Interviewer: A tyrosine sits among aliphatic side chains on one helix of our target, the HORMA domain of HORMA domain-containing protein 1 from Xenopus laevis.

The target sequence is: TQSLILVKRLLAVSVSCITYLRGLFPEYAYGTRYLDDICVKILREDKSCPGSTQLVKWMLGCYDALQKKYLRMVMLAIYTDPEDPQTVTECYQFKFKYTASGPVMDFVSNNSNSVSTCSDAKKTSILLIRKLYILMQNLGPLPNDVCLTMKLFYYDEVTPADYQPPGFKEGTCEGLMFEGEPMYLNVGEVATPFHVLKVKV

The starting minibinder, 70 residues long, is: GEREYSFVDLLDFMLENLNDEQIEAFERLALEGGDEDADRVSDIGLSPEAEERLKEMYRQFRRLLRAMQQ

How are swaps in the binder judged?

Designer: Each design is compared with the current lead. All structures and effects come from computational assessment of the interface, not from experiment.

Interviewer: What does Asp20Asn/Glu27Thr do in binder helix 2?

Designer: The starting design has no reliable placement on the target, so neither old residue has assignable contacts. The pair is expected to hurt. Placement stays uncertain, leaving no structural explanation.

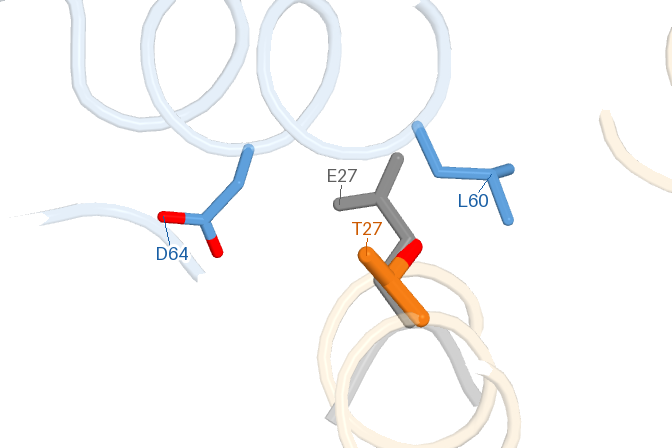
Glu27Thr with target Leu60 and Asp64, the old binder laid onto the new pose, showing the old side chain in gray, the new in orange and target residues in blue. Each close-up shows one of several predicted models, with close polar atoms joined by dashes; only those that persist from model to model count as bonds in the text.

Interviewer: And Glu4Asp, in the binder's opening loop?

Designer: Glu4 has no known partners either. Shortening it is expected to make little difference, and the binder still lacks a dependable pose.

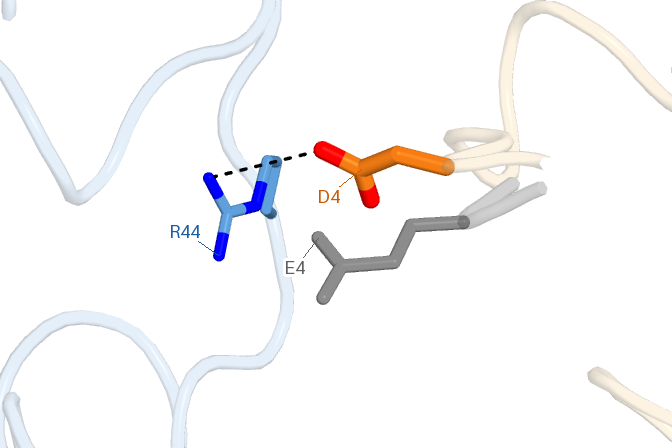
Glu4Asp with target Arg44.

Interviewer: What about Arg3Glu/Asp12Glu, in that loop and helix 1?

Designer: Their original contacts are likewise unknown. The prediction is about the same and the pose remains unresolved, so the starting design is still the current lead.

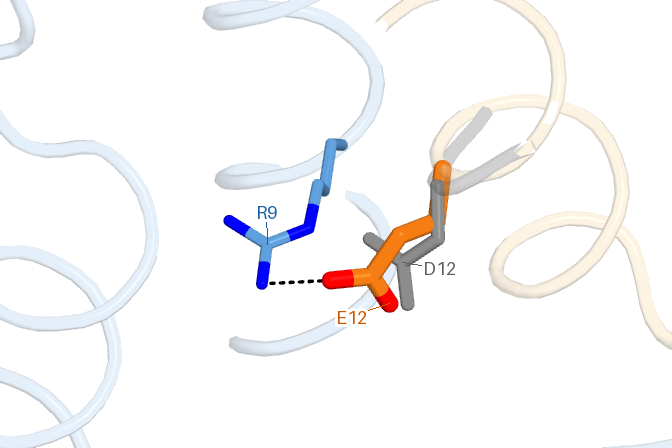
Asp12Glu with target Arg9.

Interviewer: How does Phe7Met fare in helix 1?

Designer: Phe7 has no contacts we can trust. This swap is expected to help, and it is kept. The binder now has a defined pose, with Met7 against the target's Val56, Leu60 and Tyr63, the tyrosine you mention. Flexible methionine probably fits this hydrophobic patch more easily than a rigid ring.

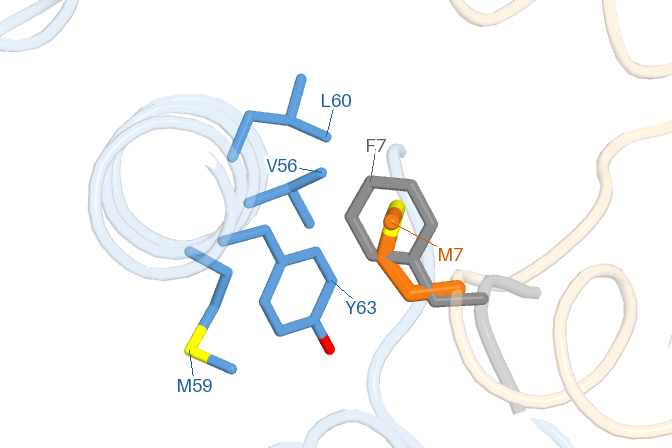
Phe7Met with target Val56, Met59, Leu60 and Tyr63.

Interviewer: What happens with Leu65Tyr in helix 4?

Designer: Leu65 rests on target Leu60. Tyrosine is expected to help slightly and joins the current lead. It meets Pro166 in a target loop instead. Aromatic rings often stack well against proline, which may explain the small gain.

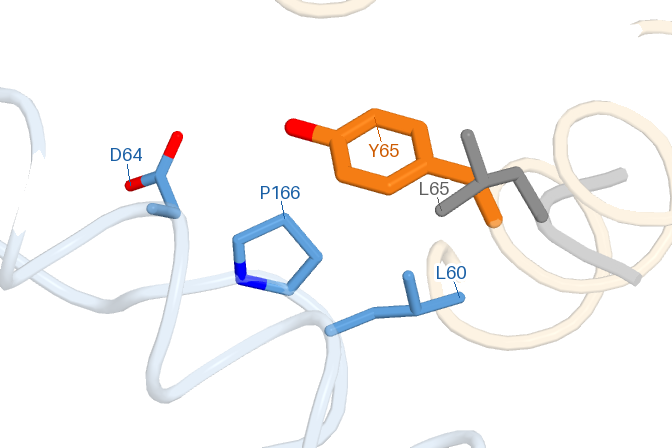
Leu65Tyr with target Leu60, Asp64 and Pro166.

Interviewer: And Met68Phe, a turn further along?

Designer: Met68 touches target Lys57, Leu60, Pro166 and Gly167. Phenylalanine is expected to hurt, so it is dropped. The binder can no longer be placed reliably, perhaps because the ring is too bulky for the space between the target's helix and loop.

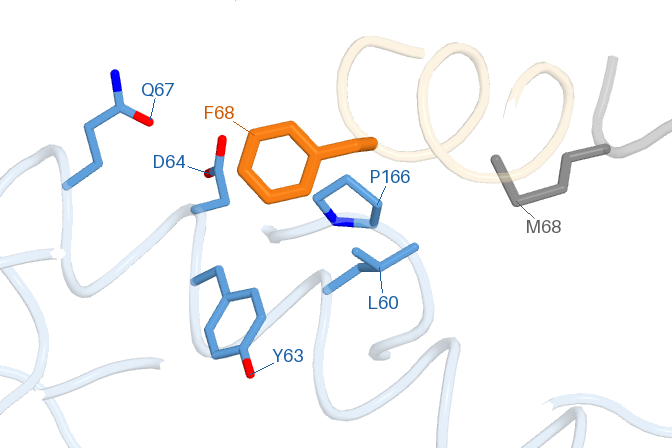
Met68Phe, the old binder laid onto the new pose, with target Leu60, Tyr63, Asp64, Gln67 and Pro166.

Interviewer: What about Met68Ala?

Designer: It replaces the same methionine, lying against that helix and loop. This swap is expected to help greatly, and the design becomes the current lead. Ala68 still touches target Lys57 and Pro166, and its backbone hydrogen-bonds to that of target Gly167. Binder Arg63 gains a salt bridge to target Glu45, while binder Tyr65 adds target Leu60 and Asp64. A small side chain probably lets helix 4 settle closer, consistent with alanine ranking above methionine, and methionine above phenylalanine.

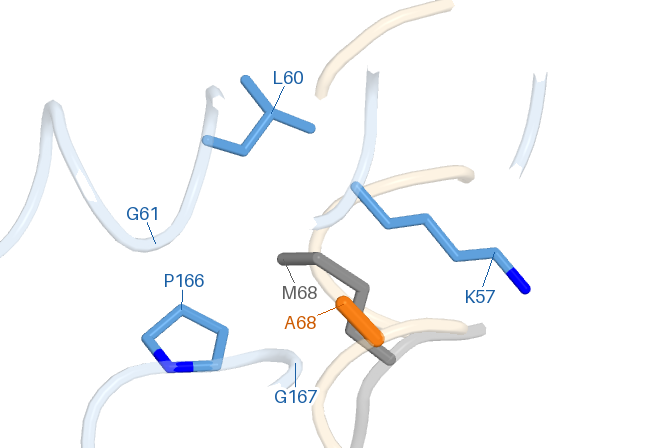
Met68Ala with target Lys57, Leu60, Gly61, Pro166 and Gly167.

Interviewer: What does Leu31Tyr do in helix 2?

Designer: Leu31 leans on target Lys68. No real change is expected, so leucine stays. The tyrosine hydrogen-bonds to target Lys8 and lies against Tyr63, Asp64 and Gln67. However, binder Met7 loses target Val56 and binder Leu11 loses target Tyr63, so gains and losses may cancel.

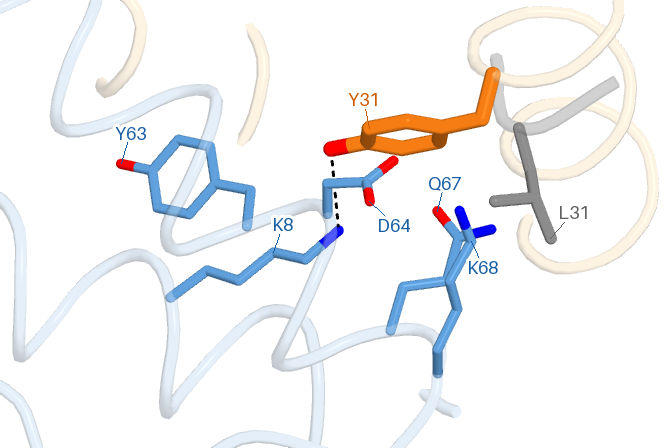
Leu31Tyr with target Lys8, Tyr63, Asp64, Gln67 and Lys68.

Interviewer: And Arg28Thr, on the same helix?

Designer: Arg28 only grazes target Gln67. The swap is expected to hurt and is not kept. Threonine finds no lasting partner, and two salt bridges disappear: binder Asp12 to target Arg33, and binder Arg63 to target Glu45. Beta-branched threonine suits helices poorly, so it may disturb the interface indirectly.

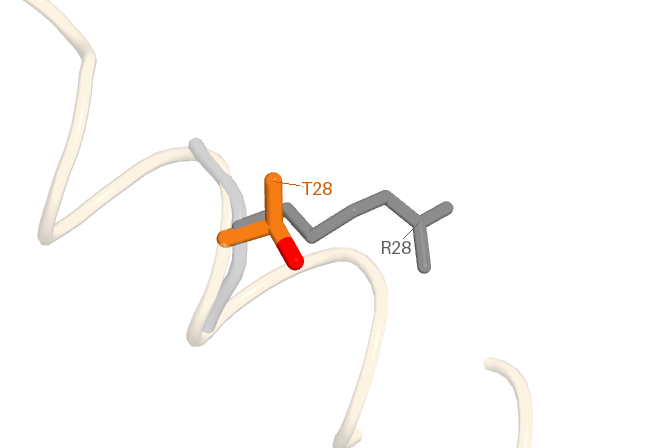
Arg28Thr, with no target residue near enough to draw.

Interviewer: How about Met7Leu/Leu11Phe in helix 1?

Designer: Met7 contacts target Val56, Leu60 and Tyr63, while Leu11 contacts target Ile5, Lys8, Arg9 and Tyr63. Together the swaps are expected to help, and both carry forward. Leu7 trades target Leu60 for Met59, and Phe11 keeps its predecessor's partners. They may fill the space around target Tyr63 more snugly, though neither can be credited alone.

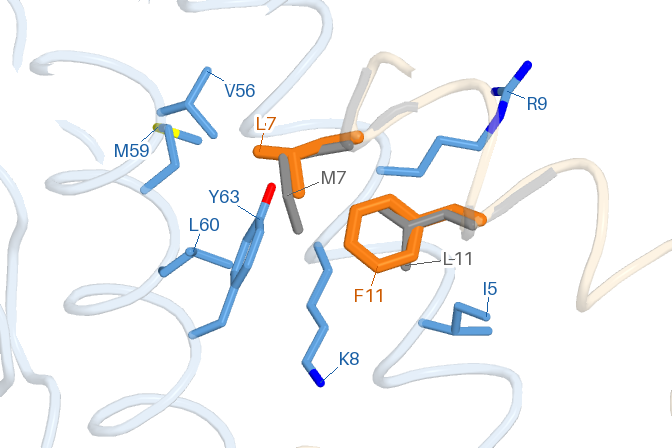
Met7Leu/Leu11Phe with target Ile5, Lys8, Arg9, Val56, Met59, Leu60 and Tyr63.

Interviewer: What does Leu31Tyr do on this background?

Designer: Leu31 still touches target Lys68. Again the expected effect is neutral, and leucine remains. Tyrosine makes the same contacts as before, while binder Leu7 shifts from target Val56 and Met59 to Leu60. Accommodating the ring may cost some packing in helix 1.

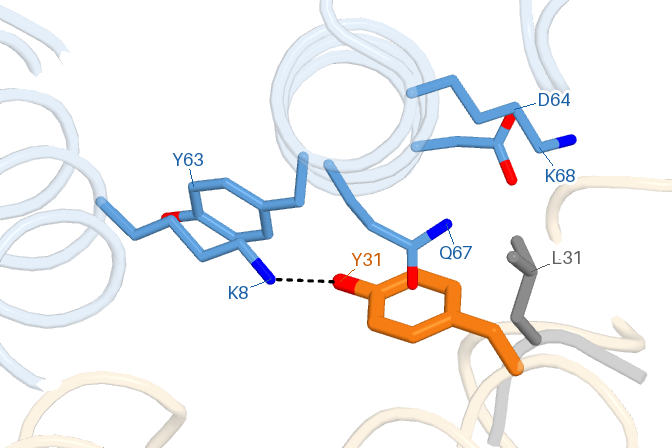
Leu31Tyr with target Lys8, Tyr63, Asp64, Gln67 and Lys68.

Interviewer: And Val8Asp/Leu64Asn, in helices 1 and 4?

Designer: Val8 sits against Ile42 on a target strand, and Leu64 against target Glu45. This pair is expected to hurt badly and is discarded. Asp8 does form salt bridges with target Arg9 and Arg33, and Asn64 hydrogen-bonds to target Glu45, but binder Leu7 loses target Val56 and binder Asp20 loses target Gln2. Stripping water from the new polar groups may cost more than their bonds repay. Either swap, or both, could be responsible.

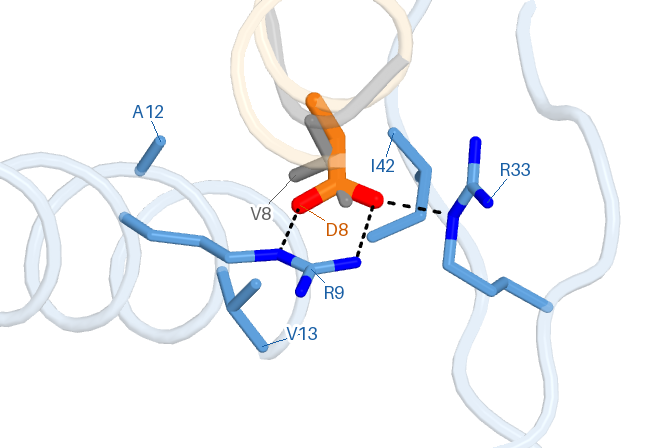
Val8Asp with target Arg9, Ala12, Val13, Arg33 and Ile42.

Interviewer: What about Leu18Met, in the loop after helix 1?

Designer: Leu18 has no consistent contact with the target. The swap is expected neither to help nor to hurt, and is left out. Methionine merely brushes target Gln2, probably too lightly to matter.

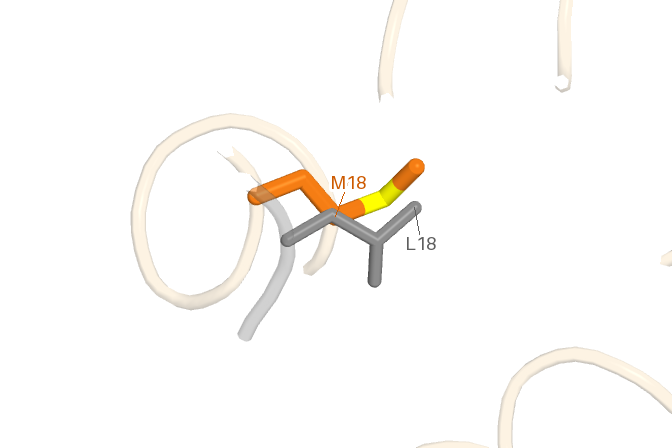
Leu18Met, with no target residue near enough to draw.

Interviewer: How does Arg28Lys compare?

Designer: Arg28, in helix 2, just reaches target Gln67. The prediction hardly moves, so arginine stays. Lysine makes the same glancing contact. Given the threonine result, a long, positive, helix-friendly side chain may be what suits this position.

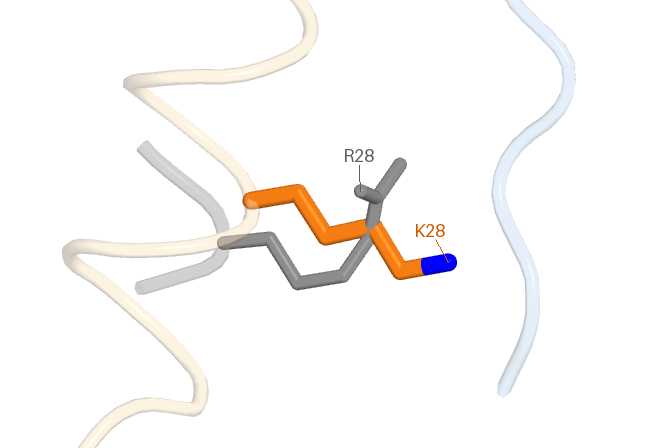
Arg28Lys, with no target residue near enough to draw.

Interviewer: And Asn19Asp, in the loop before helix 2?

Designer: Asn19 has no steady target partner. Little effect is expected, and the current lead stands. Aspartate finds no partner either, so its charge presumably faces water.

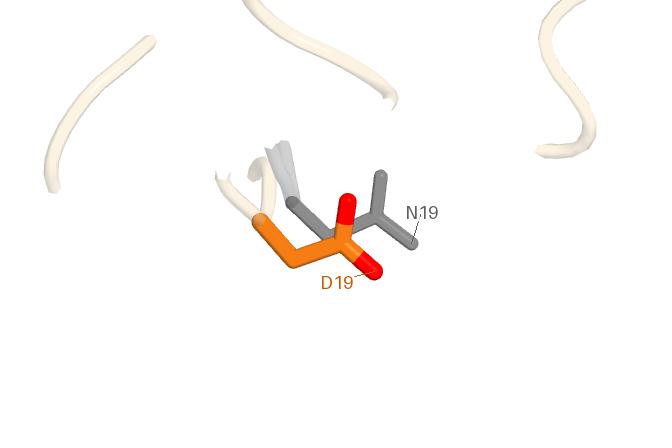
Asn19Asp, with no target residue near enough to draw.

Interviewer: What does Glu4Thr/Ile44Leu do?

Designer: Binder Glu4, in the opening loop, lies near the similarly negative target Glu45. Binder Ile44, in helix 3, makes no sustained target contact. The pair is expected to help, and both swaps are kept. Thr4 rests against target Glu45, while Leu44 stays off the interface. Relief of charge repulsion is plausible, and fits the neutral result for Glu4Asp, which retains the charge, although that design has no reliable pose. Leu44 could also contribute through the binder's fold.

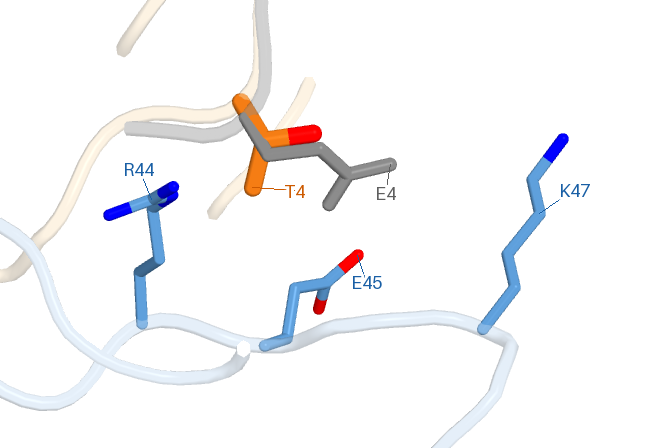
Glu4Thr with target Arg44, Glu45 and Lys47.

Interviewer: Which design comes out best overall?

Designer: The one carrying Glu4Thr/Phe7Leu/Leu11Phe/Ile44Leu/Leu65Tyr/Met68Ala. It is predicted to be far better than the start, with a confidently modelled interface.

Its sequence is: GERTYSLVDLFDFMLENLNDEQIEAFERLALEGGDEDADRVSDLGLSPEAEERLKEMYRQFRRLYRAAQQ

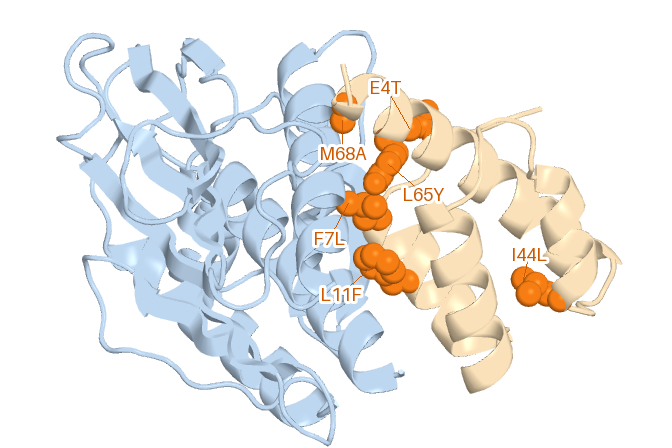
The whole final complex, with the target pale blue, the binder pale orange and side chains that differ from the start as orange spheres.

Interviewer: So what does this target want from a binder?

Designer: The predictions favor two packed regions. In binder helix 1, Leu7 and Phe11 supply an aliphatic and an aromatic side chain around target Tyr63, while nonpolar Val8 covers target Ile42, and binder Met14 and Leu15 meet target Ile5. In helix 4, they favor tyrosine at 65 against target Pro166 and especially a small residue at 68, where the backbone can reach target Gly167.

Around these regions, binder acids meet target bases: Asp9 pairs with Arg33, Asp12 with Arg9 and Arg33, and Glu27 with Lys8. Near target Glu45, an uncharged residue at binder position 4 appears preferable.

The predictions disfavor phenylalanine at binder position 7 or 68, threonine at 28, Asp20Asn/Glu27Thr as a pair, and making positions 8 and 64 polar together. New hydrogen bonds and salt bridges appear to offer little when they come at the expense of existing hydrophobic packing.